The target was an AraC effector-binding domain-containing protein from Bacteroidota.

Target sequence: MVIKSIPAIPVLFFTTRTTLKDIAKYVGTVAKQLYAVAAKQELLPTGPLQWVYWGADGKPDTVFTLEIALPIDGLPKEESLFLYKELPPFECAITLHHGAWEHLYETYDRVIGDIYANGKQLSGFCREKYIYMDFNHPANNLTEVQIGIK

Starting minibinder sequence: SKLSKLALFAVKFSLAIGLAFMPDDDIKVDFEKYKEEFRNNDKIDDETKKELIEFLDELEELFQ

In silico complex, binder last:
């Protein structure tokens, strides 16, 4: 775990109020559309999608805020399905999770414990990046976790 | 505790996103393997296991 100040990131993004039950229904389509719009407008993706969330408590019916953000270089030339903004600067504990997603709770619990041990509090904002996904061998997955602090 | 709740959220969140990105035709998801890994996990209390398994049941139904 490392404490970092992430600088502002210009993004093309989608935002919604949603639940855990609903996200699997649409996030794949939205992600494809983000890249398609960026390509159409010749905006260069500069990194993996940022999966930004807050207001979550793990219950299936809790409504939380999700942002799906594609980092880009360049400014949108025209209006589209997606908006443009800078993700704000972000103070967080950052770590890589190497392994299957069903083990992510171990990484989160360890990092949260380390945050408290360093005298920090949770800000309530989190970001994830899926650096590598291996559906045949999930133990090879690589997920970046950013847990906001204050 | 929000600590335990956020960790539970993150597992469900990443599983749902990962499954939504799975190629449709080439990979068969073994939902029972996921459920069994949780059932056998000594670090997770029984109530939490039940919630994770119920969430996997919902995902399985969605991706049938």
């Amino acid at each position: 775990m490392v404490i970092k100040s992430i600088p502002a990131i210009p993004v093309l993004f989608f935002t919604t109020r949603t639940t855990l039950k609903d996200i699997a229904k649409y996030v794949g389509t939205v992600a494809k559309q983000l890249y398609a719009v960026a390509a159409k407008q010749e905006l260069l993706p500069t990194g993996p999608l940022q999966w930004v969330y807050w207001g979550a408590d793990g219950k299936p019916d809790t409504v939380f805020t999700l942002e799906i953000a594609l980092p880009i270089d360049g400014l949108p030339k025209e209006e589209s399905l997606f908006l443009y903004k800078e993700l704000p600067p972000f103070e967080c504990a950052i770590t890589l999770h190497h392994g299957a997603w069903e083990h992510l709770y171990e990484t989160y619990d360890r990092v949260i414990g380390d945050i408290y041990a360093n005298g920090k509090q949770l800000s309530g904002f989190c970001r994830e990046k899926y650096i590598y996904m291996d559906f045949n061998h999930p133990a090879n997955n690589l997920t970046e976790v950013q847990i906001g602090i204050k | 505790s929000k600590l335990s709740k956020l960790a539970l959220f993150a597992v469900k969140f990443s599983l749902a996103i990962g499954l939504a990105f799975m190629p449709d035709d080439d990979i068969k998801v073994d939902f029972e393997k996921y459920k069994e890994e949780f059932r056998n996990n000594d670090k997770i209390d029984d109530e939490t296991k039940k919630e994770l398994i119920e969430f996997l049941d919902e995902l399985e139904e969605l991706f049938q």

All structures and binding outcomes described here were predicted by computation, not measured.

The first binder mutant, Leu6Phe, was far inferior to the starting design by the score. In helix 1, Leu6 had nestled among the target's Tyr53, Tyr108, Ile112 and Cys126. With phenylalanine there, the binder could not be placed reliably, suggesting that this hydrophobic pocket suited a branched aliphatic side chain better than a larger, rigid ring.

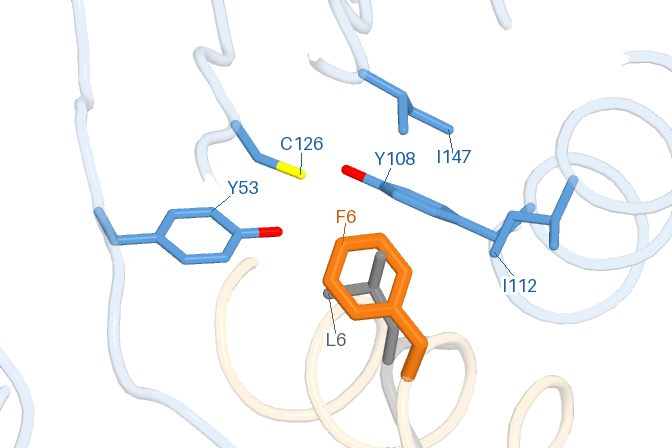
Leu6Phe, with the old side chain in gray, the new one in orange, and target residues including Tyr53, Tyr108 and Ile112 in blue. Only one of the repeated predictions is pictured each time, with dashes for its possible hydrogen bonds; the text goes by what most predictions agree on, which may be fewer bonds.

Phe63Tyr, in helix 3, was predicted to be deleterious, leaving the starting design as the running best. Phenylalanine had rested against target Ala24, whereas tyrosine only grazed it, and binder Ala20 lost its own contact with that alanine. The added hydroxyl may have been awkward to accommodate at this small nonpolar patch.

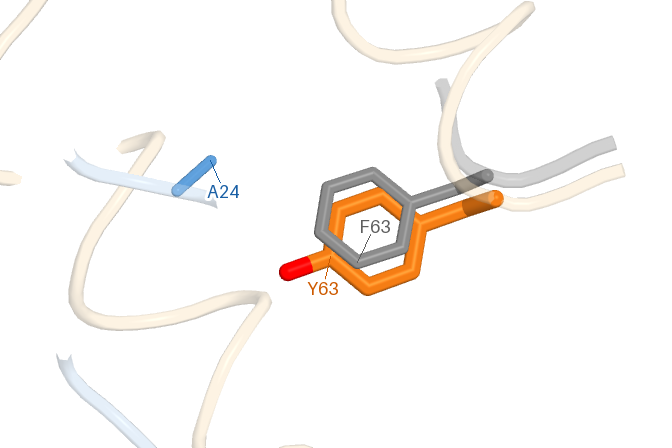
Phe63Tyr beside the target's Ala24.

Phe9Val, in helix 1, proved greatly inferior by the score. The ring had touched target Leu20, Tyr53, Ala56, Gly58 and Phe64. Valine picked up target Asp57 but no longer reached Leu20 or Phe64, and binder Leu15 parted from target Trp101. New contacts elsewhere apparently could not make up for an underfilled hydrophobic site.

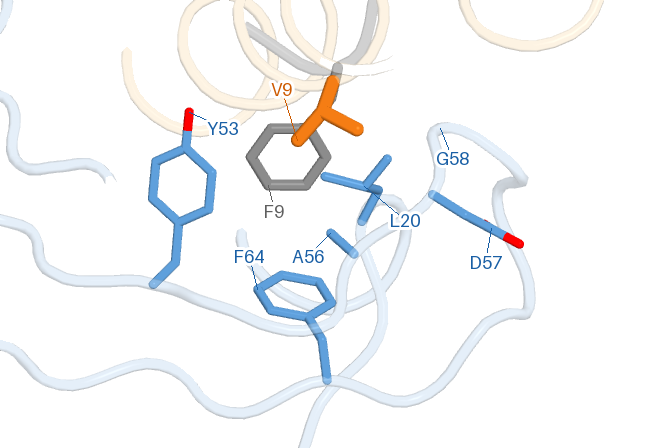
Phe9Val among target residues including Leu20, Tyr53 and Phe64.

The mutation Phe21Arg, at the end of helix 1, was predicted to be strongly deleterious. Phenylalanine had lain against target Gly28, Ala31, Trp51 and Met133, while arginine met Val27 and Met133. Farther away, binder Ser14 lost its hydrogen bond to target Tyr130, and binder Leu6 left target Tyr53. A charge in these nonpolar surroundings probably disturbed the seating of the helix.

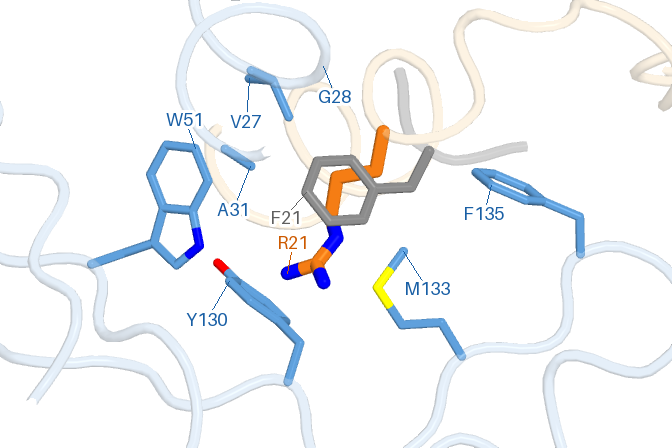
Phe21Arg with the target's Val27, Trp51, Met133 and neighbors.

With Leu15Glu, also in helix 1, the design became far inferior by the score. Leucine had leaned on target Trp101, and the mutant gave no trustworthy model of the complex. A carboxylate was presumably a poor substitute for a hydrocarbon against the indole ring.

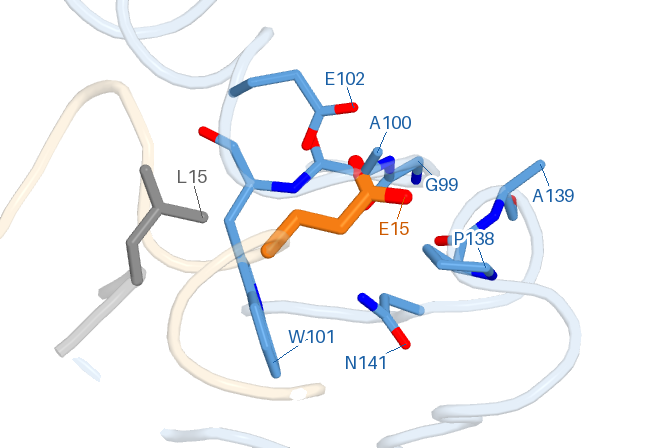
Leu15Glu overlaid on the earlier design's pose, near target Trp101 and Glu102.

Lys43Tyr, in the loop after helix 2, was predicted to be neutral. Lysine had only skimmed target Tyr105 and Glu106, whereas tyrosine settled against Tyr105. The closer aromatic contact brought no evident advantage, and the mutation was not kept.

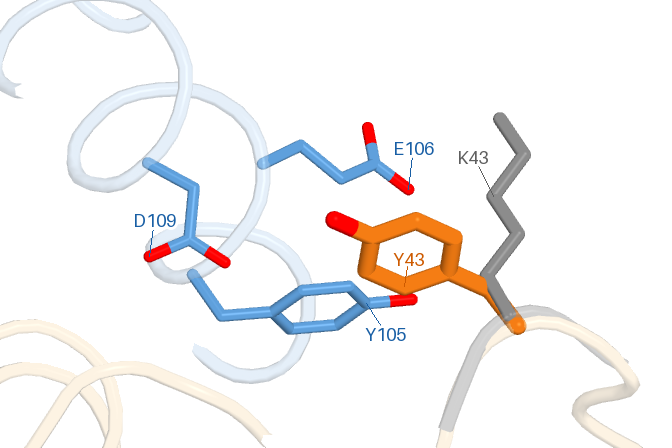
Lys43Tyr beside target Tyr105, Glu106 and Asp109.

The helix 1 mutant Ala20Met was inferior to the running best by the score. Methionine retained alanine's contact with target Ala24 and reached Val27 as well. However, binder Phe13, Ala16 and Phe21 lost touch with target Leu20, Ile23 and Gly28, respectively. The longer side chain may have propped the helix away from the surface, gaining a contact at its neighbors' expense.

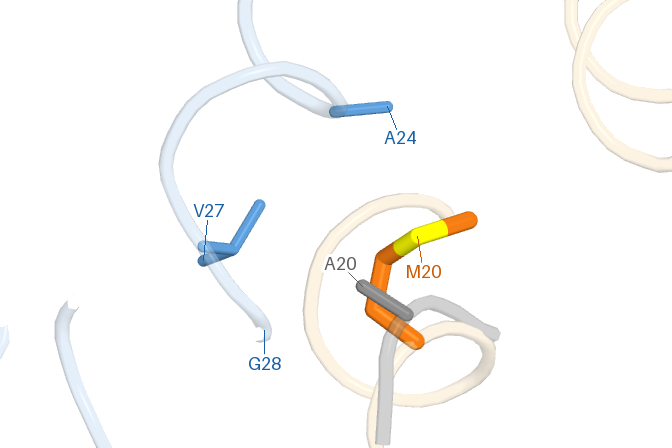
Ala20Met with target Ala24, Val27 and Gly28.

Phe21Leu was predicted to be beneficial, and this mutant became the running best. From the end of helix 1, leucine preserved the contacts with target Trp51 and Met133 while giving up those with Gly28 and Ala31. Taken with the arginine result, this suggested that the site preferred a nonpolar residue but accommodated leucine more comfortably than a ring. Fit seemed to matter more than the extent of contact.

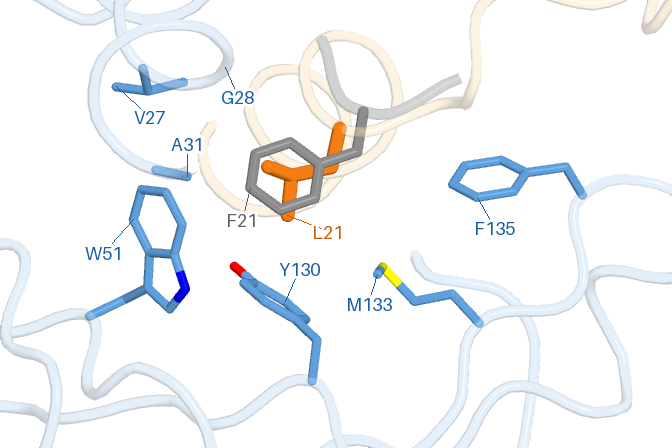
Phe21Leu among target residues including Gly28, Ala31, Trp51 and Met133.

Adding Glu37Phe, in helix 2, gave a design superior by the score to Phe21Leu alone. Glutamate had sat near target Glu102, placing two negative charges together. Phenylalanine instead lay against target Glu102, His103 and Tyr105. Elsewhere, binder Glu58 gained a salt bridge to target Lys21, while binder Val11 lost contact with target Leu104 and Tyr105. Relief of repulsion and new packing could both have contributed, and this mutant did not separate them. The running best now carried Phe21Leu/Glu37Phe.

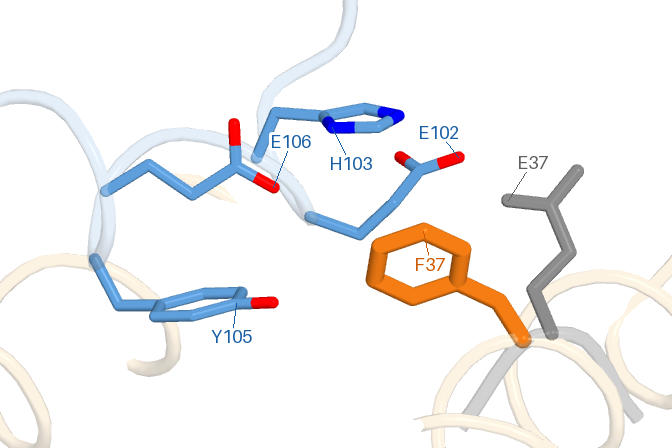
Glu37Phe beside target Glu102, His103, Tyr105 and Glu106.

On that background, Ala7Thr was predicted to be highly deleterious. The alanine methyl group in helix 1 had sat against target Tyr105, and no dependable binding arrangement emerged with threonine. Its branched side chain may have been too large for the space, and its lower helix propensity could have added to the cost.

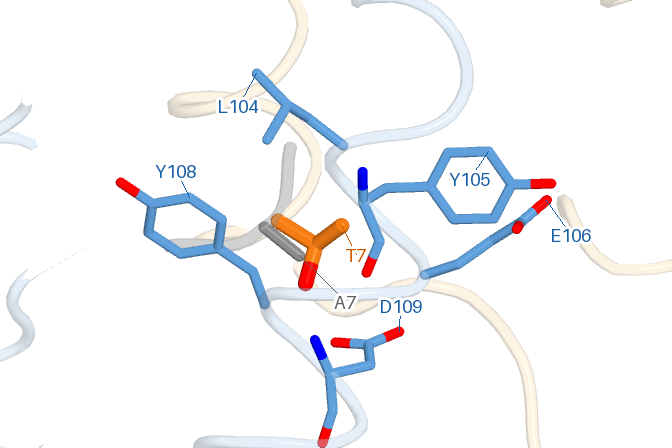
Ala7Thr overlaid on the earlier design's pose, near target Tyr105, Tyr108 and Asp109.

By the score, the helix 3 mutant Phe55Tyr was far inferior to the running best. Phenylalanine had made a hydrophobic contact with target Leu20, but the mutant's position on the target was uncertain. One possible cause was burial of the new hydroxyl without a hydrogen-bonding partner.

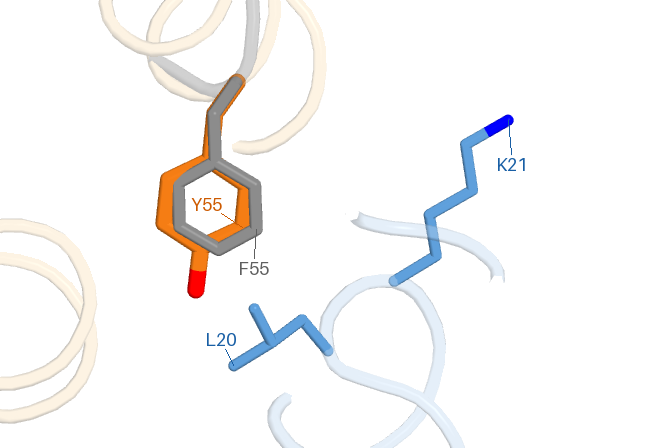
Phe55Tyr superimposed on the earlier design's pose, with target Leu20 and Lys21.

Leu62Glu, also in helix 3, was comparable to the running best by the score and was not adopted. Like leucine, glutamate lay along target Ala24 and Lys25, where the lysine may have made a negative charge tolerable. Binder Val11 regained target Tyr105, while the salt bridge from binder Glu58 to target Lys21 disappeared.

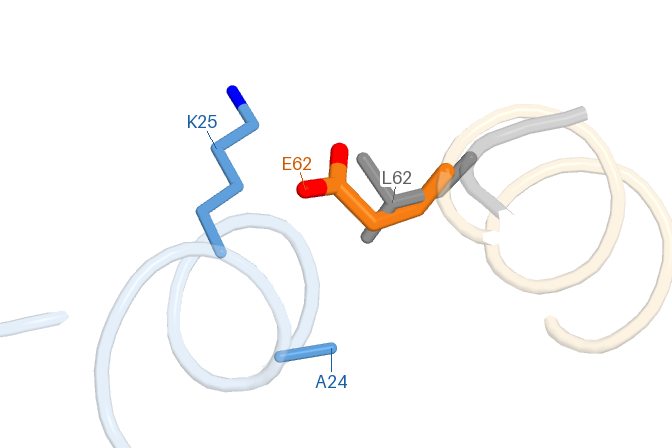
Leu62Glu next to the target's Ala24 and Lys25.

The prediction for Glu58Asp, in the same helix, was neutral. Glutamate had both packed against target Lys21 and paired with its charge, whereas the shorter aspartate scarcely reached it. That salt bridge therefore seemed to contribute little, as is common for ion pairs exposed to water. The running best retained Glu58.

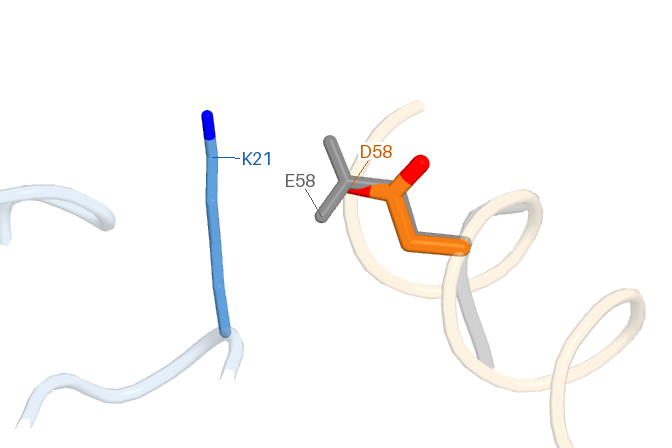
Glu58Asp beside the target's Lys21.

Ser14Asp, in helix 1, was predicted to be severely deleterious. Serine had fitted against target Trp101 and Tyr130 and formed hydrogen bonds with Glu128 and Tyr130. The aspartate mutant yielded no convincing complex. Replacing a small hydrogen-bond donor with a carboxylate probably both broke this network and repelled target Glu128.

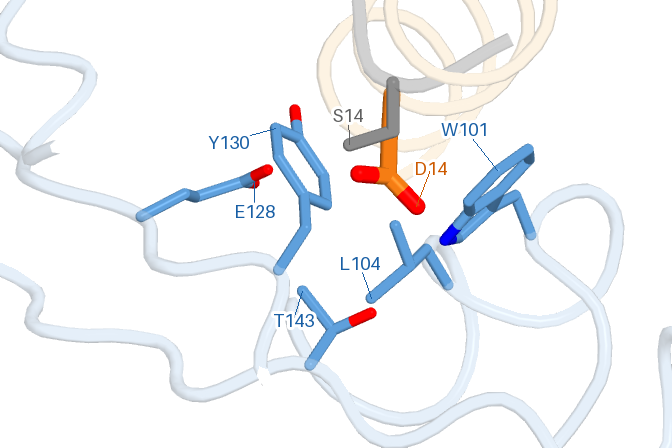
Ser14Asp overlaid on the earlier design's pose, near target Trp101, Glu128 and Tyr130.

Leu59Val, in helix 3, left the design much inferior by the score. Leucine had only brushed target Ala24, and valine made no persistent target contact, so the direct contacts did not explain so large a change. Binder Lys5 and Glu58 also lost their respective target partners, Asp57 and Lys21. Valine may have acted indirectly, by altering the helix or the binder's internal packing.

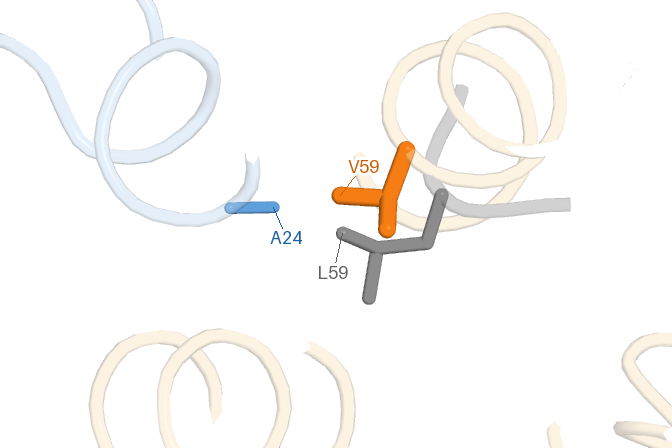
Leu59Val with the target's Ala24.

The helix 1 mutation Leu6Tyr was predicted to be strongly deleterious. Of leucine's target partners, tyrosine kept only Ile112, losing Tyr53, Tyr108 and Cys126 and meeting Leu122 instead. Binder Ile17 gained target Val27, and binder Glu58 separated from target Lys21. As with phenylalanine at this position, the ring seemed too bulky for the pocket that leucine occupied.

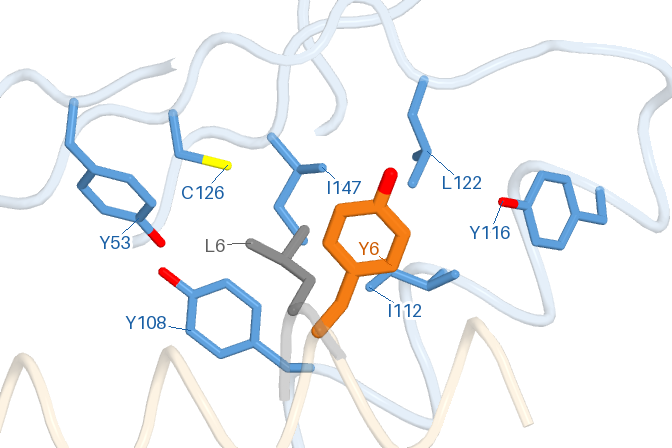
Leu6Tyr among target residues including Tyr53, Tyr108, Ile112, Leu122 and Cys126.

Ala16Ser, in helix 1, came out about level with the running best by the score. Serine touched target Ile23 just as alanine had, suggesting that a small side chain sufficed with or without a hydroxyl. The mutation was not carried forward.

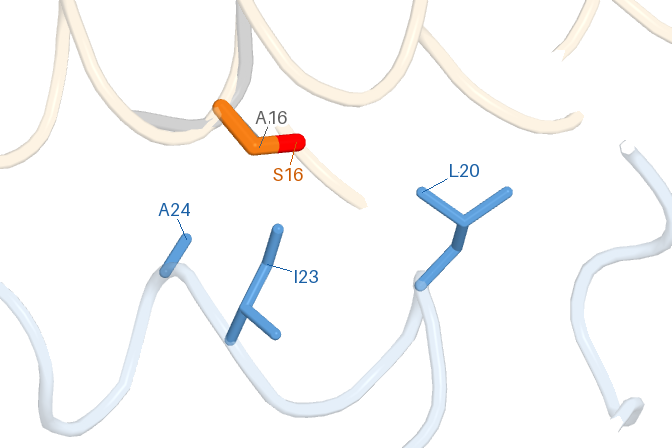
Ala16Ser with target Leu20, Ile23 and Ala24.

The best design overall was Phe21Leu/Glu37Phe, which was superior to the starting design by the score and had a confidently predicted interface.

Final sequence: SKLSKLALFAVKFSLAIGLALMPDDDIKVDFEKYKEFFRNNDKIDDETKKELIEFLDELEELFQ

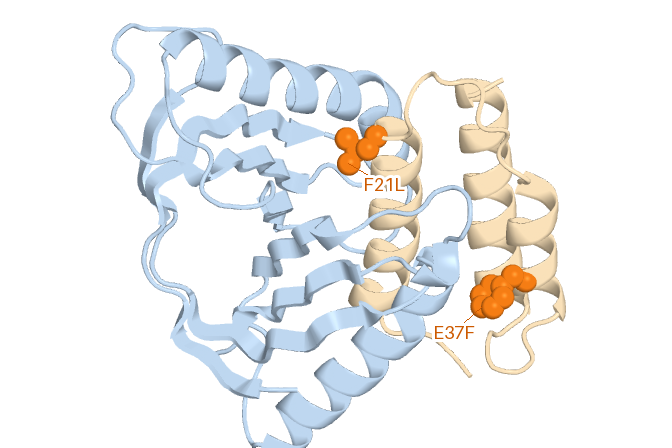
The whole final complex, with the target in pale blue, the binder in pale orange, and the side chains changed by Phe21Leu/Glu37Phe as orange spheres.

The predictions favored a binder whose first helix carried the interface with closely fitted, mostly nonpolar side chains. On the binder, that meant leucine rather than an aromatic ring at position 6, alanine at 7 and 20, the reach of phenylalanine at 9, and leucine at 15 and 21. Binder Ser14 supplied a small, uncharged hydrogen-bonding group for target Glu128 and Tyr130. Binder Phe13 and Ile17 also lay against the hydrophobic surface around target Trp51, although neither was varied. Beyond that helix, the predictions preferred phenylalanine to glutamate at binder position 37, opposite target Glu102, and favored keeping binder Phe55, Leu59 and Phe63. Binder positions 16, 43, 58 and 62 tolerated the substitutions tried, without gain.

For predicted binding, the changes to avoid were charges against the target's hydrophobic patches, acids beside its Glu102 or Glu128, extra bulk at binder positions 6, 7 and 20, hydroxyls on the rings at 55 and 63, and shrinking position 9 or 59 to valine.